Client: The site has a phenylalanine on a helix, close to a run of acidic residues. It belongs to the competence protein TfoX from Pararhodobacter marinus, and my binder is a nanobody, numbered sequentially along its chain.

Target sequence: MASSAETVAFMREQLSGAGMVEAKRMFGEWGLYLDGKFIGVICDDTLYLKDLPGARAAFPEAETAPPYPGAKPALVASPLLDEPERLCRVARAVWDDLPVPRPKTPRKKP

Starting nanobody: QVQLQESGGGLVQAGGSLRLSCAASGSLSSFNSPGWYRQAPGKQREFVAISKKELNFYAGSVKGRFTISRDNAKNTVYLQMNSLEPEDTAVYYCNVKRGKTRYWGQGTQVTVSA

Folding the sequences together gives this model.
């Protein structure tokens, strides 16, 4: 089941305080990217963020559920859509915990 | 001040339907993000549904079965629950946000028998 474009646009808006947010279609769902890292998915009008230690600490009451059958369980972040500042903190916490080969060097964005 | 009172809970067989109501003091048109949460015995309170800017968002476990709606003239938020399963058994709480403060109701018991 696909998410509506209106829902995806709203979710991007509520996340916009966290950085550069992109949503890319992925086989009946949307891949969610923050500053170039894959942080979660939008599936069936539901926002999911990767269940990583920082995000769990920032959102300890979160329900965990797979976005689709067989998927790795993720944090159901839809309750935070009315709290954009907290949503952004959780999204940044996901970003911070994602593996990178080396630390980012500070620089201006294009 | 906002006060919330839930009603419509009860005992229902699996596959059945219930409609929960949540009456609020004050105008819901001035409130953000009416929503529903539930708590089963021994579990943390979990998200069920919220409404924001005329968009509705649901927990994965209830998607397609539950519908949140509101009637601003009656100052009431609803949760229509269809195709109920025993796993839906819980106390259901409505809430609304006004400014930065979230107000909760007292809860209504929903019990779904096999």
């Amino acid at each position: 089941m696909a998410s509506s474009a209106e829902t995806v646009a709203f979710m991007r808006e509520q996340l916009s305080g966290a950085g550069m947010v992109e949503a890319k279609r992925m086989f009946g769902e949307w891949g969610l990217y923050l500053d170039g890292k894959f942080i979660g998915v939008i599936c069936d009008d539901t926002l999911y963020l990767k269940d990583l230690p920082g995000a769990r600490a920032a959102f300890p009451e979160a329900e965990t559920a797979p976005p689709y059958p067989g998927a790795k369980p993720a944090l159901v972040a839809s309750p935070l859509l009315d709290e954009p500042e907290r949503l952004c903190r959780v999204a940044r916490a996901v970003w911070d915990d994602l593996p990178v080969p080396r630390p980012k060097t500070p620089r201006k964005k294009p | 001040q906002v006060q919330l009172q839930e009603s419509g809970g009860g005992l229902v067989q699996a596959g059945g339907s219930l409609r929960l109501s949540c009456a609020a003091s004050g105008s819901l048109s001035s409130f953000n993000s009416p929503g529903w949460y539930r708590q089963a015995p021994g579990k943390q309170r979990e998200f069920v549904a919220i409404s924001k800017k005329e968009l509705n968002f649901y927990a994965g476990s209830v998607k397609g079965r539950f519908t949140i709606s509101r009637d601003n003239a009656k100052n009431t938020v609803y949760l229509q629950m269809n195709s109920l399963e025993p796993e839906d058994t819980a106390v259901y709480y409505c809430n609304v946000k006004r400014g930065k403060t979230r107000y909760w109701g007292q809860g209504t018991q929903v019990t779904v028998s096999a």

Consultant: All the structures and binding effects here come from computation, not measurement. That phenylalanine is the target's F10, which the nanobody's CDR2 lies against, while CDR1 and CDR3 approach D82 in a target loop. Each round is compared with the parent sequence, meaning the best design so far.

Client: What is the binding consequence of L55H, in the nanobody's CDR2?

Consultant: Reduced binding is predicted. L55 rests against E6 and F10 on the target helix, whereas the histidine variant has no reliable docking position. A polar ring is probably a poor substitute for leucine beside F10.

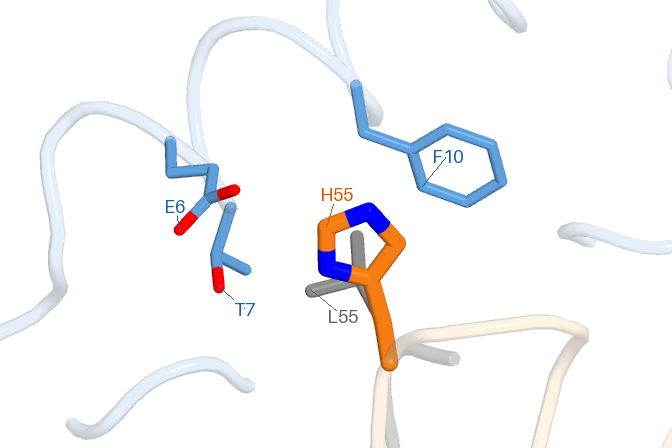
L55H beside target E6, T7 and F10, with the old side chain gray, the new one orange and the target's residues blue. Here and below, any dashes link polar atoms that lie close in one sampled model; the description keeps to bonds found in a majority of the models.

Client: What's the effect of Y58R?

Consultant: Negative, in the prediction. This CDR2 tyrosine makes no lasting contact with the target, yet with arginine the complex becomes uncertain. The contacts don't explain it, though the tyrosine may support the nanobody's own structure.

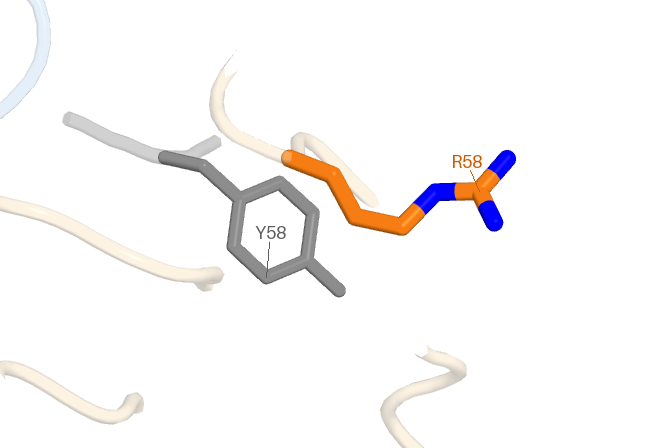
Y58R, with no target residue near enough to draw.

Client: Say what K52A does to the interaction.

Consultant: It is predicted to tighten it greatly. In CDR2, K52 lies against the target's F10 and D82 without forming a salt bridge. Alanine keeps the F10 contact and gives up the other. The likely gain is relief from crowding, or from burying a poorly paired charge. K52A joins the parent sequence.

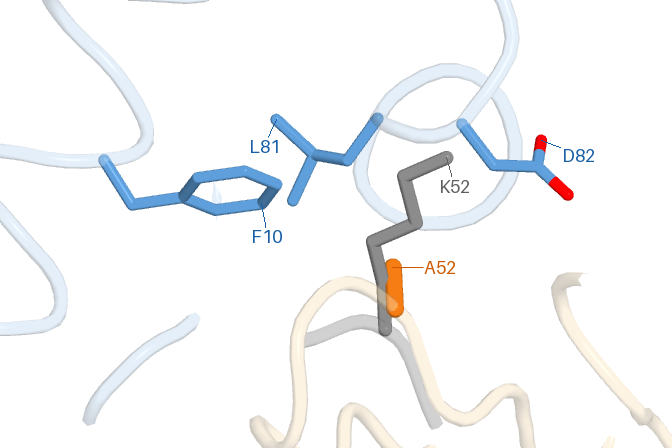
K52A with target F10, L81 and D82.

Client: Does I50L improve recognition of the target?

Consultant: Yes, predicted recognition improves. I50, in CDR2, touches the target's P79, and leucine reaches D82 as well. Branching farther from the backbone may fit this loop better. Elsewhere, the nanobody's K100 gains a salt bridge to target E85, while its S33 loses a hydrogen bond to D82, so the benefit may not be purely local. The parent sequence now carries K52A/I50L.

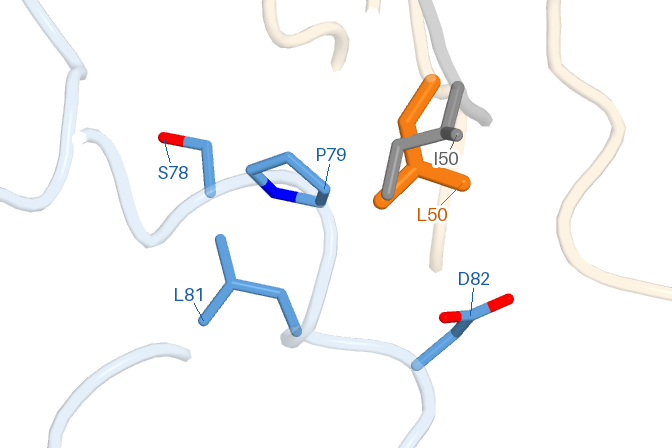
I50L with target S78, P79, L81 and D82.

Client: Summarise what F57W means for binding.

Consultant: Greatly reduced binding is expected. F57 of CDR2 nestles among the target's F10, M11, S78 and L81, a largely hydrophobic patch. With tryptophan, no convincing arrangement emerges. The larger ring probably exceeds the available room.

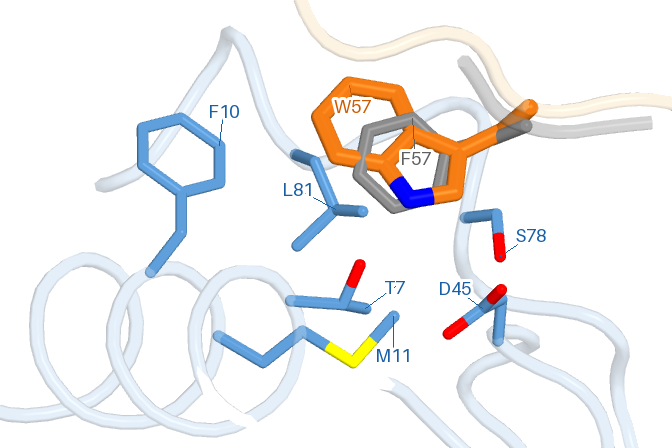
F57W among target T7, F10, M11, D45, S78 and L81.

Client: And the effect of K53L, briefly?

Consultant: Strongly negative, as modelled. Lysine and leucine at this CDR2 position both touch the target's F10, so the contacts alone give no reason. In the starting design, K53 forms a salt bridge with target E13. That bridge isn't evident in the parent sequence, but a positive charge nearby may still help.

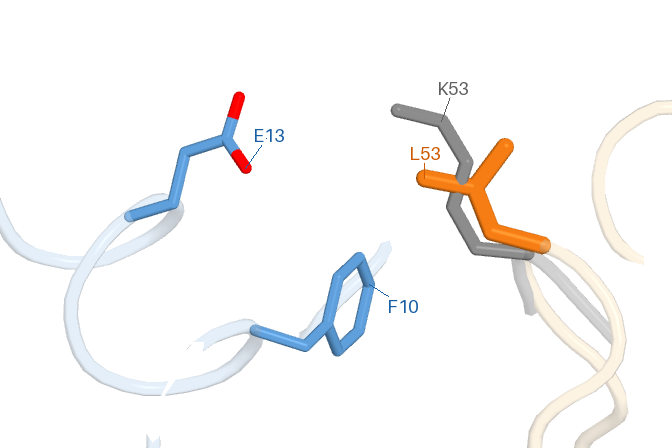
K53L near target F10 and E13.

Client: What does K53M do to the interaction?

Consultant: It loosens it considerably, according to the prediction. Methionine retains the F10 contact, and the backbone of the nanobody's G60 gains a hydrogen bond to target E63. Since methionine is long and flexible like lysine, the two substitutions together suggest that the missing charge matters more than shape.

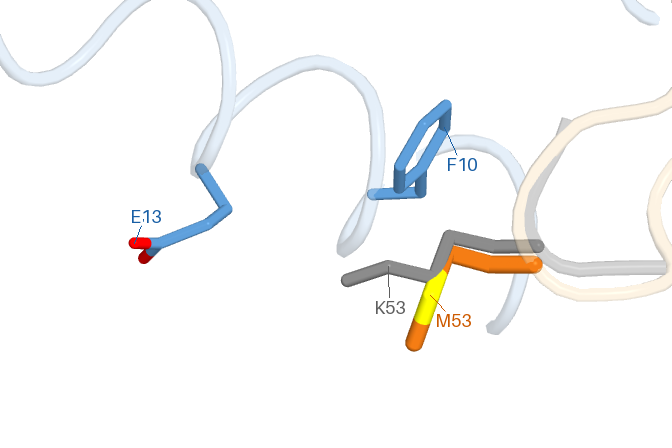
K53M near target F10 and E13.

Client: Does K97H give better recognition?

Consultant: No, computed recognition worsens sharply. K97, in CDR3, donates a hydrogen bond to the backbone of the target's D82. Histidine loses that bond and leans on E83 instead. Shorter and mostly neutral, it seems ill suited to this acidic loop.

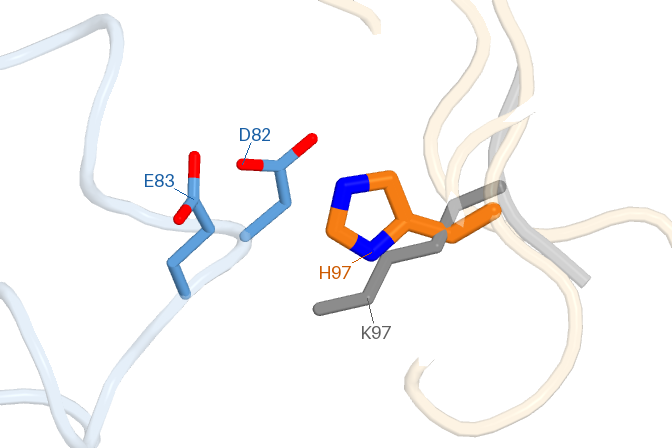
K97H with target D82 and E83.

Client: What is the consequence of L50S for binding?

Consultant: Much weaker predicted binding. L50 sits against the target's P79 and D82, and the serine variant finds no dependable position on the target. A small polar side chain presumably leaves that space unfilled.

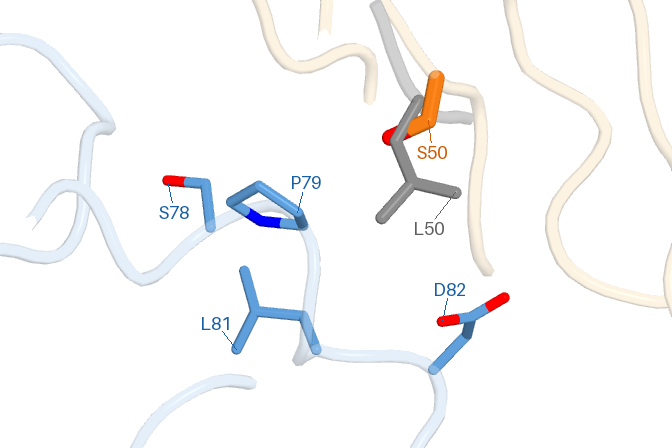
L50S laid onto the earlier design's pose, with target S78, P79, L81 and D82.

Client: A verdict on the effect of R102T?

Consultant: Negative, by prediction. R102 in CDR3 forms salt bridges with the target's D82 and E83, while threonine makes no sustained contact. The nanobody's K97 trades its bond to the D82 backbone for salt bridges with those same acids, which may cushion the loss.

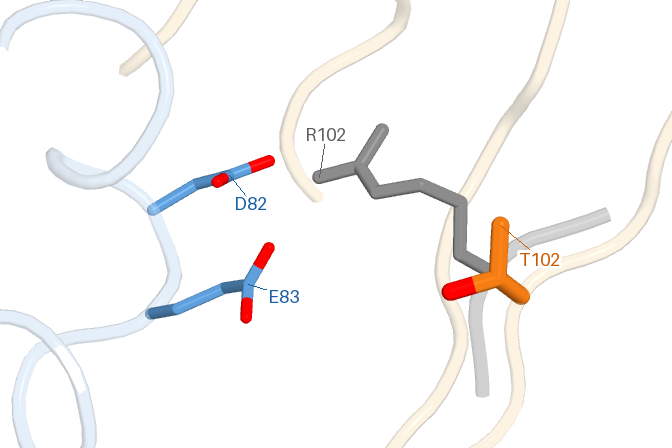
R102T with target D82 and E83.

Client: Tell me what L50N does to the interaction.

Consultant: It is expected to loosen it greatly. Leucine's contacts with target P79 and D82 give way to an uncertain complex. Asparagine is close to leucine in size, so hydrophobic character appears to matter here as well as bulk.

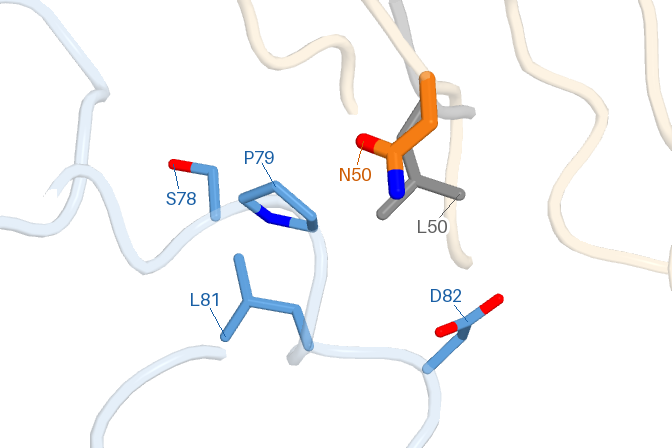
L50N with target S78, P79, L81 and D82.

Client: Is recognition improved by R102Y?

Consultant: No, it worsens markedly in the prediction. Tyrosine hydrogen-bonds to the target's D82 and E83 and rests against E83, but arginine's salt bridges are gone. Neutral bonds apparently cannot replace the charge pairing. Tyrosine may also obstruct the compensation by K97 seen with threonine.

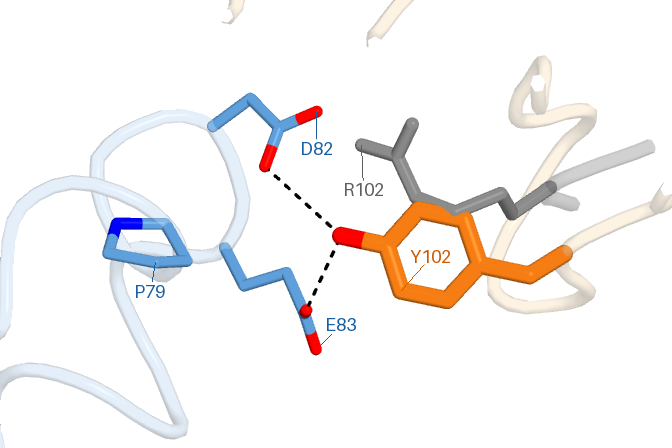
R102Y with target P79, D82 and E83.

Client: Sum up binding for S33R, in CDR1.

Consultant: It is predicted to fall steeply. Serine touches the target's D82, and so does arginine, without forming a salt bridge. The bond between the nanobody's G60 and target E63 appears again, to no net benefit. As at position 52, a long basic side chain may be too much for the space beside D82.

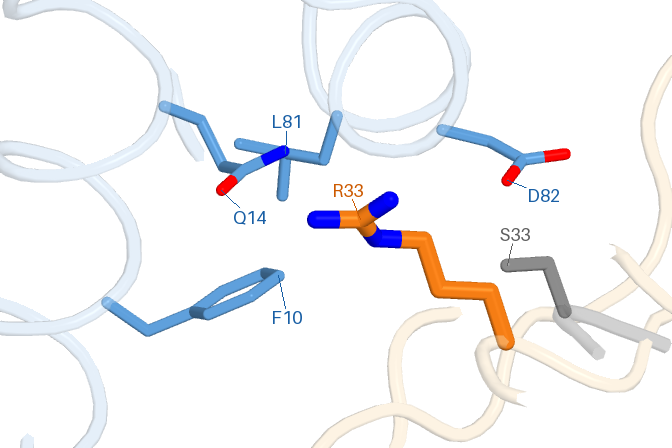
S33R with target F10, Q14, L81 and D82.

Client: How would you put the effect of K97N?

Consultant: Negative, as computed. Asparagine preserves lysine's hydrogen bond to the backbone of target D82, which may be why it costs less than histidine. The remaining deficit plausibly reflects lost positive charge beside the acidic loop.

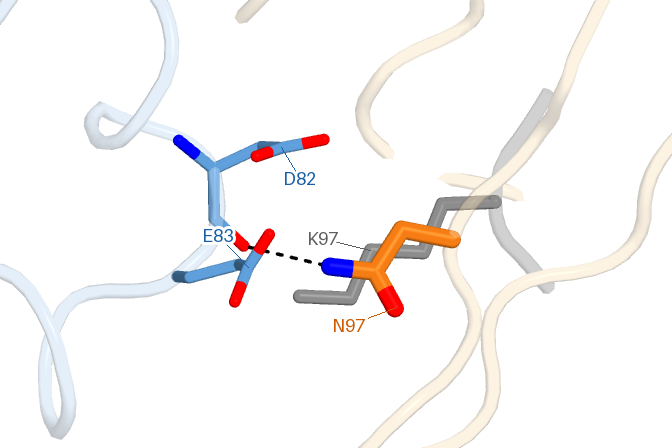
K97N with target D82 and E83.

Client: What happens to the interaction with L50H?

Consultant: The predicted interaction loosens greatly. Where leucine meets the target's P79 and D82, histidine yields no trustworthy placement. Like serine and asparagine, it is polar, which supports a preference for an aliphatic side chain here.

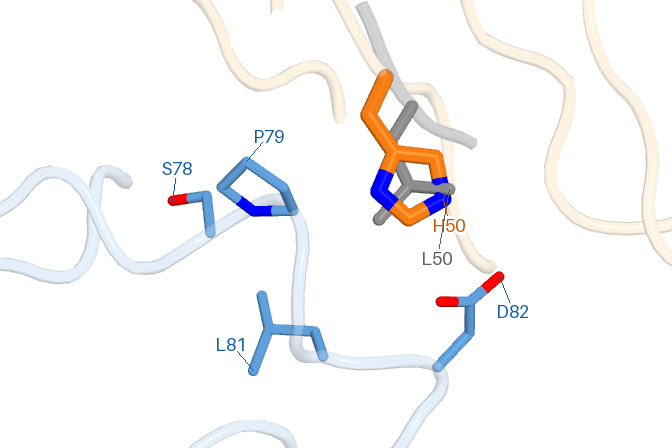
L50H with target S78, P79, L81 and D82.

Client: Does P34V confer improved recognition?

Consultant: Yes, modelled recognition improves. Neither proline nor valine at this CDR1 position keeps contact with the target. However, the neighbouring S33 regains its hydrogen bond to target D82, and the G60 backbone bonds to target E63. That second bond also appears in weaker variants, so it is unlikely to explain the gain alone. Removing proline's backbone constraint may let CDR1 settle better. P34V is carried forward.

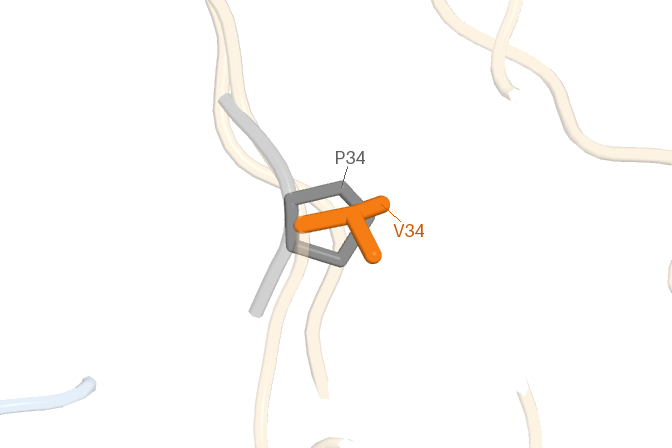
P34V, with no target residue close enough to show.

Client: Which design is best overall?

Consultant: The one with P34V/I50L/K52A. It is predicted to bind far better than the start, with a confidently modelled interface, and K52A is the largest step.

Final nanobody: QVQLQESGGGLVQAGGSLRLSCAASGSLSSFNSVGWYRQAPGKQREFVALSAKELNFYAGSVKGRFTISRDNAKNTVYLQMNSLEPEDTAVYYCNVKRGKTRYWGQGTQVTVSA

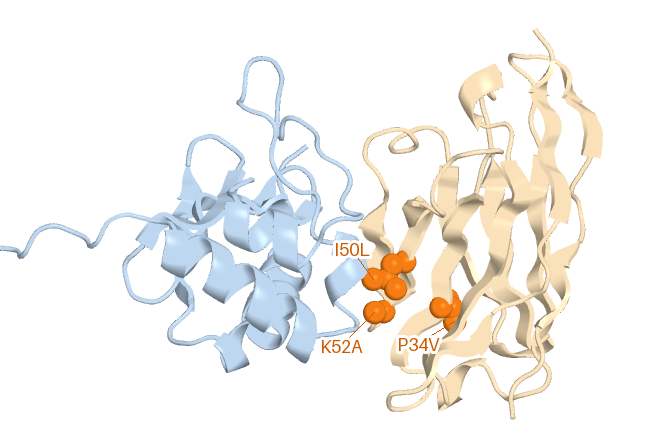
The whole final complex, with the target pale blue, the nanobody pale orange and the side chains that differ from the start as orange spheres.

Client: So what does this target want from a binder?

Consultant: The predictions favor a closely fitted hydrophobic face against the target's F10, M11, P79 and L81. On the nanobody, that means phenylalanine at 57, leucine at 55 and a small alanine at 52, with leucine at 50 against the D82 loop. Framework F47 also rests on P79, though no round tests it.

Around that face, they favor positive charge: K53 near the target's E13, K97 at the D82 backbone and R102 pairing with D82 and E83. The nanobody's K100 and K63 also pair with target E85 and D44, but are untested. In CDR1, serine at 33 and valine at 34 are preferred.

They disfavor polar replacements at 50 and 55, a larger ring at 57, and neutral replacements at 53, 97 and 102. An acidic target doesn't welcome positive charge everywhere, either: lysine at 52 and arginine at 33 or 58 all lower predicted binding.